# Fitting a minibinder to a HAD hydrolase family protein

The surface covered by this binder is a patch of isoleucine, proline and methionine side chains, bordered by charged residues and exposed loop backbone. It belongs to the target, a HAD hydrolase family protein from an Ignavibacteria bacterium. The binder, 89 residues long, meets it with three helices and their connecting loops.

Target sequence: MVLYNLLSKLKFLLFDLHGVVLPPEDTTGTEKALSDLKKDLLKAENLGLMCGIISATEDLGLIQRVKELGLKEVFSHSIDKVSQAEILLKKYNLGYDNIGFVGDDILDIPLLMKTGFSAAPHSARREVKRIVSYVTKDSEEKTVLSDVLDLISKAREQQANESK

Starting binder sequence: SERDILKEIAKEMLKFKLEEDYDEKKVNLIIAIFMKGHSNKETFQDLLGFFKRKMGGEFDEEAKKVKNPKDLLKLVKKYIKKKEEEEAQ

Folding the sequences together gives this model.
């Protein structure tokens, strides 16, 4: 299964902030979204995944709060996200087959095209959803990141069953 | 040129995926960012990888014979036509 093969190589999950793990620049929902992100990062750690942020945001206060959640990498002021991802690849000695990216906007597409695994939230631009490997479900009960992590967990469960 | 063939391959991928919302300016911007700072060899391998991930098993087997951008463009056009015919059924 093509999606299973993409997920089996994954070591690092990258994602944008606004529109993916945070609401669109609306501070009303930001505290809950940060609490949810912290829980999701613990889930990712339990799966053996490193996590990082690539965001165009210039909000230094928000960036500092996000860094305190335990991410391995946080890139702010990111207009050219491919260049930022390539810094990460060199730092960790990884290839694009080892990273996944979750994005929602047109300017995310160049990076979404290069990563081994790509995903978009249900609310993403239609152009973006047509490019990615996986579109998250429209759910009030799961965050975008939790949906992606559940997919990875299922793939690892299936891999373990097939090896026995 | 080889660079022009690589741009055509990237355009074929985007046209296939964005068919109803085609916007030439946005497509050109995406291609420019995708190819920026990369050699023809790197761009070729990135495009080959993308199509292998999107098309799956049959493409992956035929892609083992692909050695250059011209061969990749032929293969991509073949599979896009195949997909279009399946959707017309």
């Amino acid at each position: 299964m093509v999606l299973y093969n993409l997920l089996s190589k994954l070591k690092f999950l990258l994602f944008d902030l606004h529109g993916v793990v945070l609401p669109p620049e609306d501070t009303t929902g930001t505290e809950k979204a940060l609490s949810d992100l912290k829980k999701d990062l613990l889930k990712a750690e339990n799966l053996g995944l490193m996590c990082g942020i690539i965001s165009a945001t210039e909000d230094l206060g928000l960036i500092q709060r996000v860094k305190e959640l335990g991410l391995k990498e946080v890139f702010s002021h990111s207009i050219d996200k491919v260049s930022q991802a390539e810094i990460l690849l060199k730092k960790y000695n990884l290839g694009y087959d080892n990273i996944g990216f979750v994005g929602d906007d047109i300017l995310d597409i160049p990076l979404l095209m290069k990563t081994g695994f790509s995903a978009a939230p249900h609310s993403a631009r239609r152009e973006v959803k047509r490019i990615v490997s996986y579109v998250t479900k429209d759910s009030e009960e799961k965050t975008v990141l939790s949906d992606v992590l559940d997919l990875i967990s299922k793939a690892r469960e299936q891999q373990a069953n097939e090896s026995k | 040129s080889e660079r022009d063939i690589l741009k055509e391959i990237a355009k074929e991928m985007l046209k296939f995926k964005l068919e109803e919302d085609y916007d030439e300016k946005k497509v050109n911007l995406i291609i420019a960012i995708f190819m920026k700072g990369h050699s023809n060899k790197e761009t070729f391998q990135d495009l080959l990888g993308f199509f292998k991930r999107k098309m799956g098993g049959e493409f992956d087997e035929e892609a083992k014979k692909v050695k250059n951008p011209k061969d990749l463009l032929k293969l991509v056009k073949k599979y896009i036509k195949k997909k279009e015919e399946e959707e017309a059924q």

Every structure and every verdict on binding here comes from computation, not experiment. Each design makes one or more replacements in the incumbent, the best binder so far, which is initially the starting sequence. Replacements always refer to binder positions.

## The third helix and its neighbours

What happens when F34D, R53W and K54I are made together? Binder Phe34 rests against target Met113 and Lys114, with a backbone hydrogen bond to the latter. Binder Arg53 touches target Leu6 and Gly116 and hydrogen bonds to the backbone of Met113 through Thr115, while binder Lys54 bonds to the backbone of target Ile131 and Val132.

The combination is predicted to be severely damaging, and no reliable bound arrangement emerges. Losing an aromatic contact and two side chains that bond to backbone could explain this, but the blame cannot be divided.

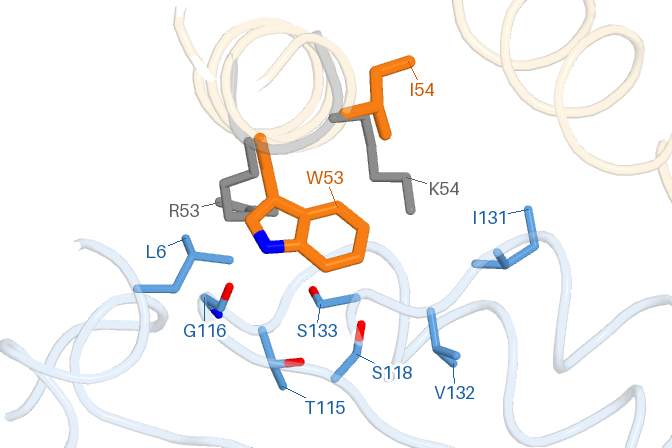
R53W and K54I are overlaid on the incumbent's pose near target Leu6, Gly116 and Val132, with old side chains gray, new ones orange and target residues blue. Dashes in these pictures mark polar contacts in a single prediction; some don't hold up in repeat predictions, and the text doesn't count them.

How do D21E, D46N and K54V fare? Binder Asp21 forms a salt bridge with target Arg126, close to the similarly charged Glu127. Binder Asp46 pairs with target Lys114, and binder Lys54 reaches the backbone of target Ile131 and Val132.

This design is predicted to be damaging. Its placement is uncertain, but asparagine cannot form a salt bridge and valine's side chain cannot hydrogen bond, so either loss may contribute.

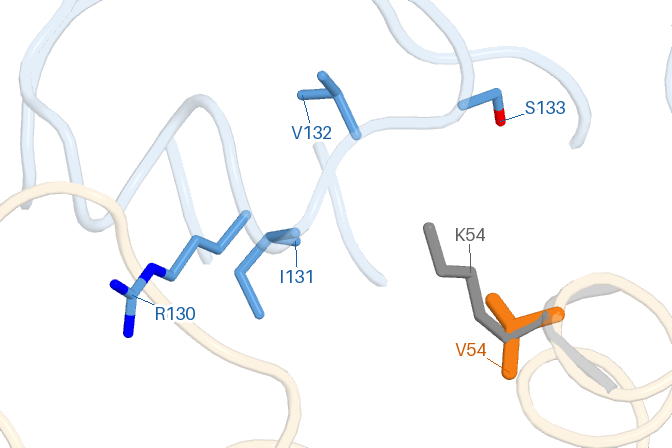
K54V is overlaid on the incumbent's pose beside target Ile131, Val132 and Ser133.

## The nonpolar patch and its rim

What does L14K do in the first helix, where binder Leu14 only grazes target Ile109, Met113 and Ile131?

It is predicted to be highly damaging, leaving the binder without a dependable position. All three target neighbours are nonpolar, so lysine probably has to shed water without finding a partner for its charge.

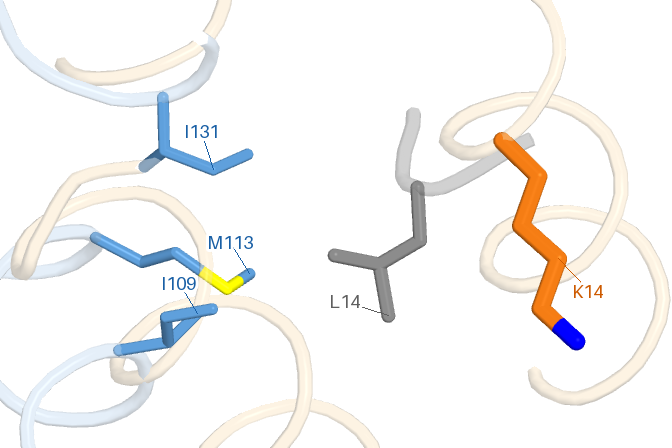
L14K is superimposed on the incumbent's pose, facing target Ile109, Met113 and Ile131.

In the second helix, binder Ile30 nestles against target Ile106, Ile109 and Pro110. What follows from I30R?

This replacement is predicted to be severely damaging, and its contacts cannot be assigned. A long, charged side chain is likely a poor substitute for a compact hydrocarbon on such an oily surface.

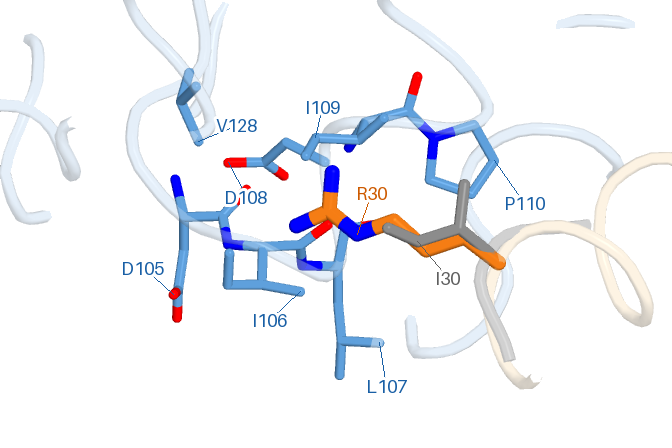
I30R is overlaid on the incumbent's pose among target Ile106, Ile109 and Pro110.

What about E20D, H38A and D46P? In the binder's loops, Glu20 forms salt bridges with target Arg126 and Arg130, and His38 hydrogen bonds to target Glu86. Binder Asp46 pairs with target Lys114.

Together they are predicted to be very damaging, with no trustworthy model of the complex. Proline may disturb the third helix, and the shorter loop residues may miss their partners, though these effects are not separated.

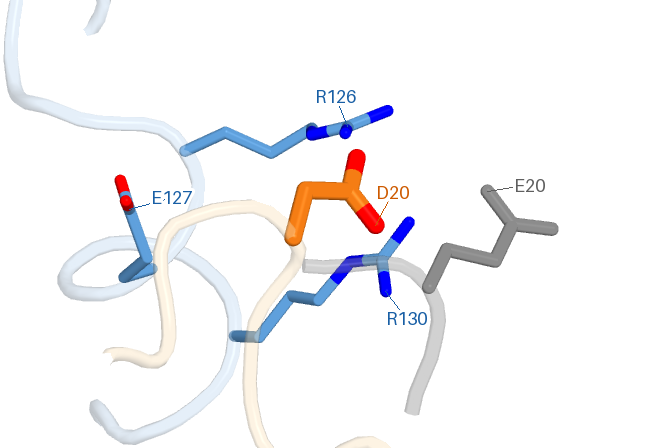
E20D is set on the incumbent's pose next to target Arg126, Glu127 and Arg130.

How does F34M affect the spot where the ring of binder Phe34 lies against target Met113 and Lys114?

Methionine is predicted to be damaging, and the binding geometry becomes uncertain. Although nonpolar, its flexible chain may cover these target side chains less well than a broad, rigid ring.

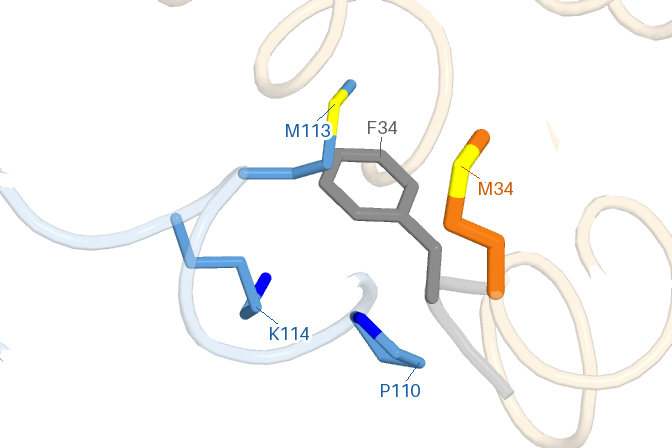
F34M is shown with target Pro110, Met113 and Lys114.

Binder Leu18 leans on target Glu127, binder Glu20 pairs with target Arg126 and Arg130, and binder Ile33 touches target Pro110. What comes of combining L18D, E20I and I33V?

The set is predicted to be severely damaging and yields no convincing placement. Possible causes include a new negative charge beside target Glu127, lost salt bridges and thinner coverage of the proline.

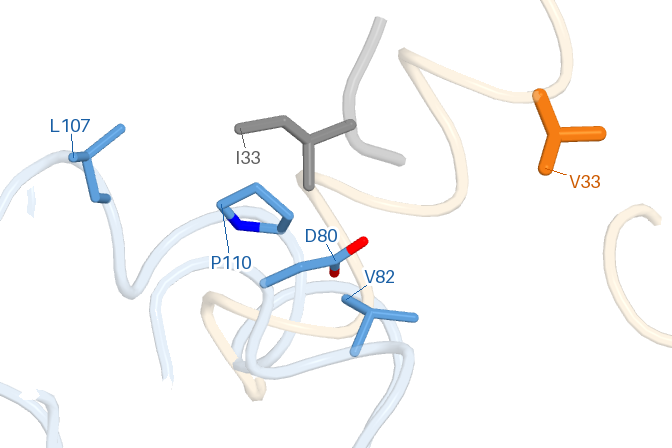
I33V is overlaid on the incumbent's pose near target Asp80, Val82, Leu107 and Pro110.

What if I33W alone enlarges binder Ile33, the neighbour of target Pro110?

The larger residue is predicted to be damaging. Tryptophan may be too bulky for this space, although there is no reliable structure to confirm a clash.

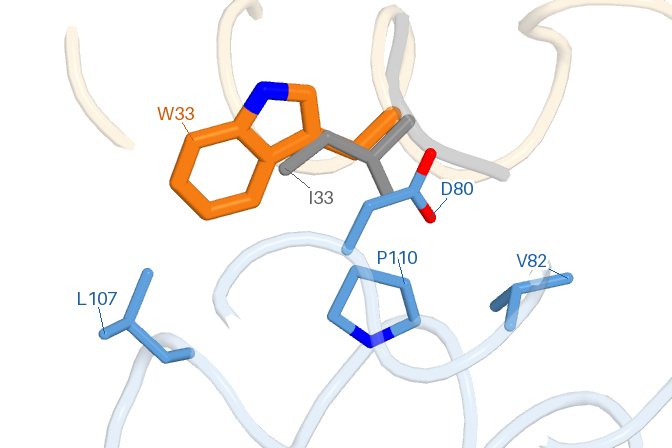
I33W appears beside target Asp80, Val82, Leu107 and Pro110.

What is the effect of R53E, given that binder Arg53 lies against target Leu6 and Gly116 and bonds to the backbone of Met113 through Thr115?

Reversing the charge is predicted to be damaging, and the new contacts are unresolved. Arginine can donate hydrogen bonds to backbone carbonyl oxygens and glutamate's side chain cannot, which plausibly accounts for the loss.

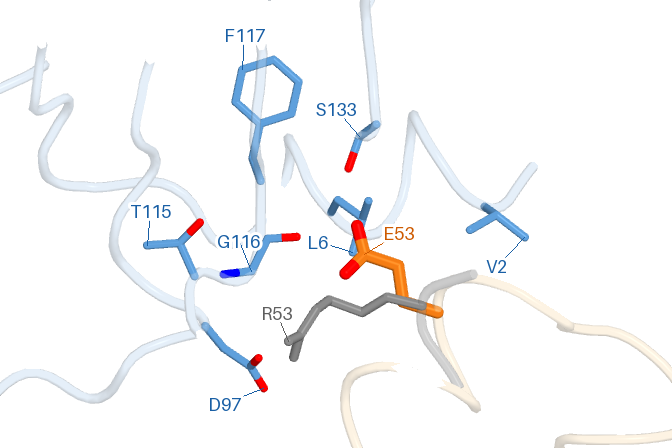
R53E is superimposed on the incumbent's pose near target Leu6, Asp97, Thr115 and Gly116.

How does L14V fare, given binder Leu14's light contact with target Ile109, Met113 and Ile131?

Valine is predicted to be damaging, though less so than lysine, and the starting sequence remains the incumbent. No firm pose emerges. Valine preserves the nonpolar character, but its shorter reach and weaker preference for helices may count against it.

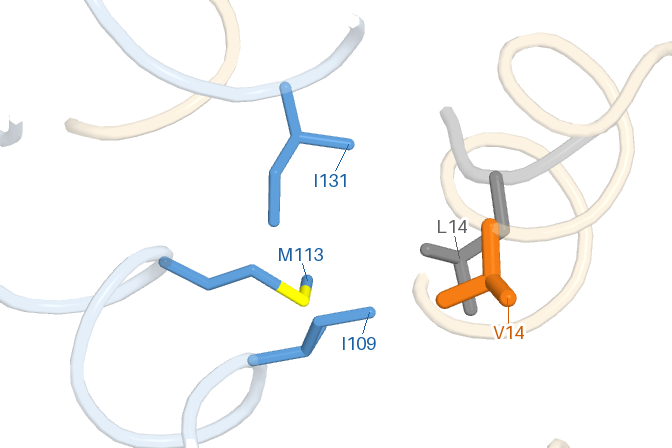
L14V is shown opposite target Ile109, Met113 and Ile131.

## The binder's loops and adjoining helices

In the first loop, binder Glu19 makes only a glancing contact with target Arg130. What does E19W bring?

It is predicted to be strongly advantageous, and this design becomes the incumbent. Binder Trp19 lies against target Ile106, Ile109 and Glu127. Elsewhere, binder Leu14 settles against target Ile109 and binder Ile33 against target Asp80, while binder Lys54 trades its backbone bond with target Ile131 for one with Arg130. Binder Lys26 no longer sits close to target Arg125. The gain may reflect the added packing, the removal of a negative charge near target Glu127, or both.

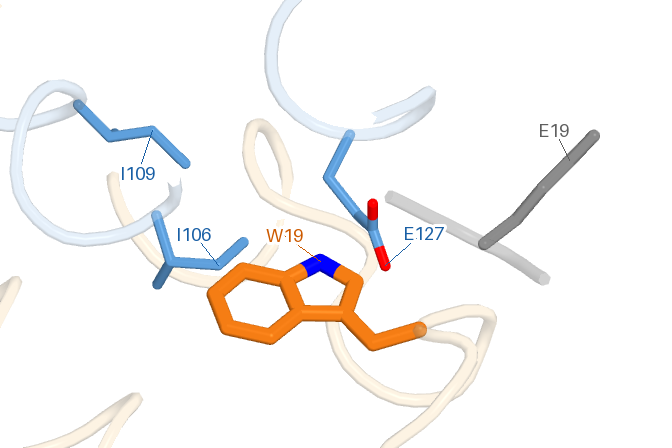
E19W is shown with target Ile106, Ile109 and Glu127, the previous binder overlaid on the new pose.

What happens with W19G, F34Y and H38M? Binder Trp19 covers target Ile106, Ile109 and Glu127. Binder Phe34 now touches target Pro110 as well as Met113 and Lys114, and binder His38 hydrogen bonds to target Glu86.

The trio is predicted to be strongly advantageous, and all three replacements pass into the new incumbent. In the binder, Gly19 has no persistent contact, Tyr34 keeps the phenylalanine's partners, and Met38 just brushes target Glu86 and Lys114.

The binder also shifts. Its Leu14 moves from target Ile109 to Met113, its Lys17 and Leu18 take over from its Met13 against target Ile131, and its Ile33 leaves target Asp80. Tryptophan's packing is evidently dispensable. Glycine, also uncharged, may let the loop relax into a better fit, but no single replacement can be credited.

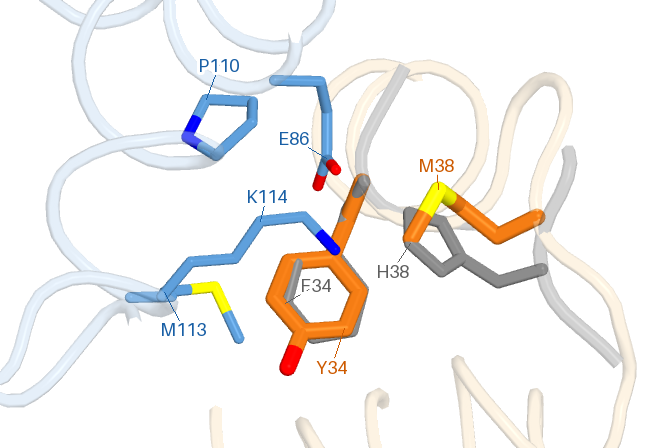
F34Y and H38M appear with target Glu86, Pro110, Met113 and Lys114.

How do three tyrosines, K26Y, F50Y and R53Y, suit this interface? Binder Lys26 now pairs with target Glu127 while lying near Arg125, and binder Phe50 rests on target Met113 and Ile131. Binder Arg53 still touches target Leu6 and Gly116 and bonds to the backbone of Met113 through Thr115.

The design is predicted to be severely damaging and cannot be placed with any assurance. It removes two positive side chains with polar partners and adds a hydroxyl at a nonpolar contact, any of which might be responsible.

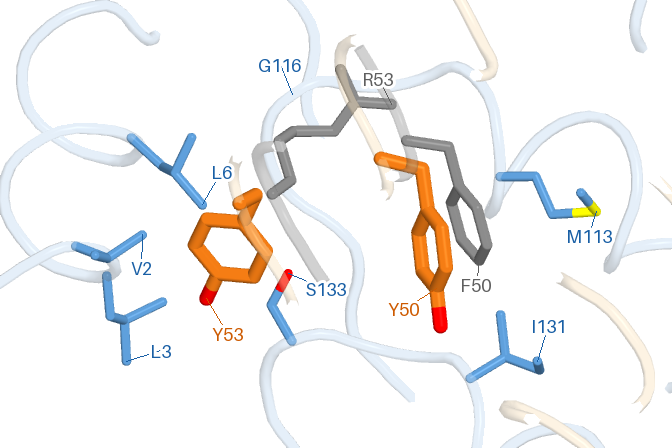
R53Y and F50Y are overlaid on the incumbent's pose near target Leu6, Met113, Gly116 and Ile131.

Binder Tyr34 covers target Pro110, Met113 and Lys114, with a backbone hydrogen bond to the last. What does Y34F do by removing its hydroxyl?

The return to phenylalanine is predicted to be advantageous and is carried forward. The residue keeps the same contacts, while binder Met38 now packs against target Glu86 and binder Asp46 against target Lys114. A plain ring may fit better because it has no hydroxyl to satisfy. This suggests that the earlier gain came from W19G, H38M or both.

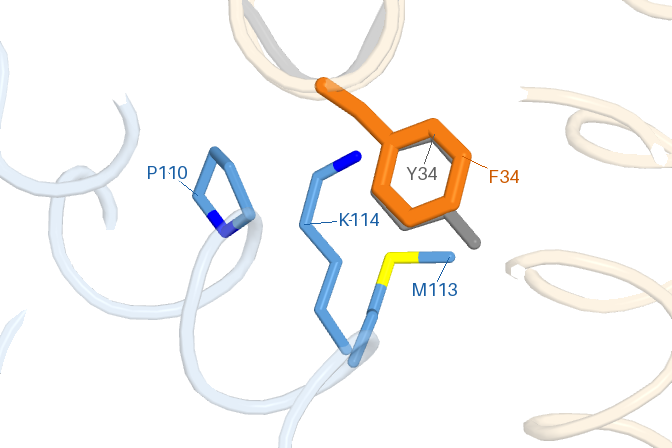
Y34F is shown against target Pro110, Met113 and Lys114.

## The charged border

What results from E20D, I33T and M38K? Binder Glu20 forms a salt bridge with target Arg130, binder Ile33 sits on target Pro110, and binder Met38 lies along target Glu86.

This combination is predicted to be damaging. Binder Lys38 gains a salt bridge with target Glu86, and binder Thr33 still touches the proline. However, binder Asp20 has no lasting partner, and binder Asp46 loses its packing against target Lys114. Aspartate may be too short at position 20, although the other replacements could share the cost.

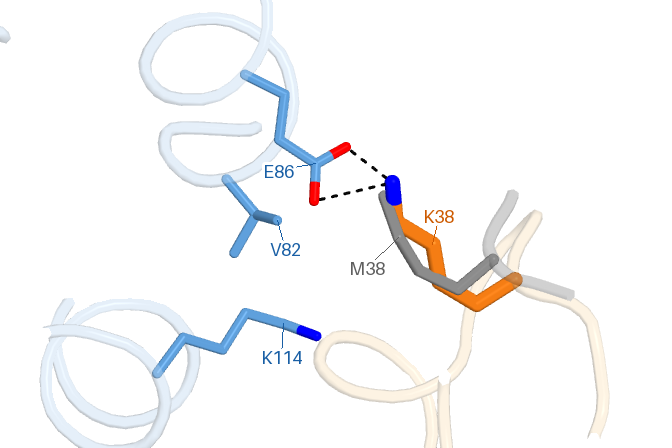
M38K appears beside target Val82, Glu86 and Lys114.

Binder Lys26 lies near the positive target Arg125 and forms a salt bridge with the negative target Glu127. Which way does K26E tip the balance?

It is predicted to be highly damaging, with no well-defined bound position. Any attraction to target Arg125 is probably outweighed by turning the salt bridge with Glu127 into a repulsion.

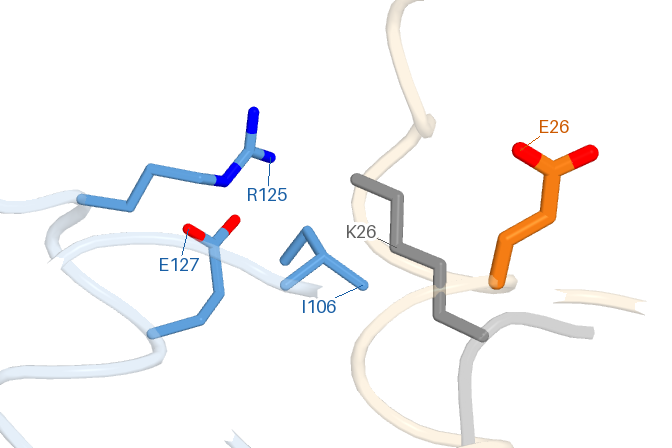
K26E is overlaid on the incumbent's pose near target Ile106, Arg125 and Glu127.

What does K17R change where binder Lys17 rests against target Ile131?

Arginine is predicted to be tolerated, with essentially no difference overall, so the incumbent keeps its lysine. Binder Arg17 preserves the contact and adds a hydrogen bond to the backbone of target Arg130. The contacts do not explain why the extra bond brings no gain.

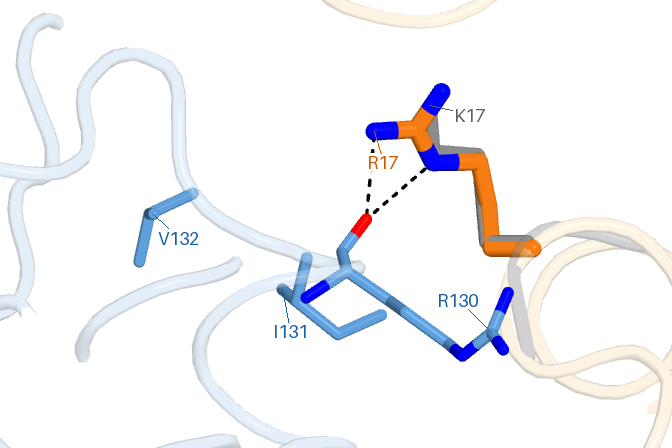
K17R is shown with target Arg130, Ile131 and Val132.

## The interface as a whole

The best design overall is the incumbent produced by Y34F. It differs from the start only by E19G and H38M, yet its predicted interface is far better and is modelled with confidence.

Final binder sequence: SERDILKEIAKEMLKFKLGEDYDEKKVNLIIAIFMKGMSNKETFQDLLGFFKRKMGGEFDEEAKKVKNPKDLLKLVKKYIKKKEEEEAQ

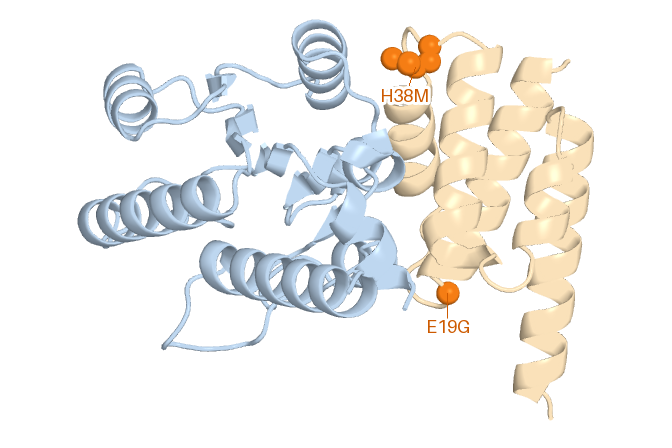
The final complex shows the target in pale blue and the binder in pale orange, with orange spheres marking E19G and H38M.

The predictions favor nonpolar coverage of target Ile106, Ile109, Pro110, Met113 and Ile131, supplied by binder Leu14, Leu18, Ile30, Ile33, Phe34 and Phe50. Single replacements support leucine at 14, isoleucine at 30 and 33, and an aromatic ring without a hydroxyl at 34.

Around that patch, they favor positive side chains at binder positions 26 and 53: Lys26 pairs with target Glu127, and Arg53 bonds to the target's backbone and pairs with its Asp97. Either lysine or arginine serves at binder position 17. The model also places binder Glu20, Asp21 and Asp46 against the target's positive charges, and binder Lys54 against target Ser118 and Ser133, though these positions are varied only in combinations. In the binder's loops, an uncharged residue at 19 is favored, with the best result coming from glycine there alongside methionine at 38.

The predictions argue against positive charge at binder positions 14 and 30, negative charge at 26 and 53, a shorter side chain at 14, tryptophan's bulk at 33, and loss of the ring at 34.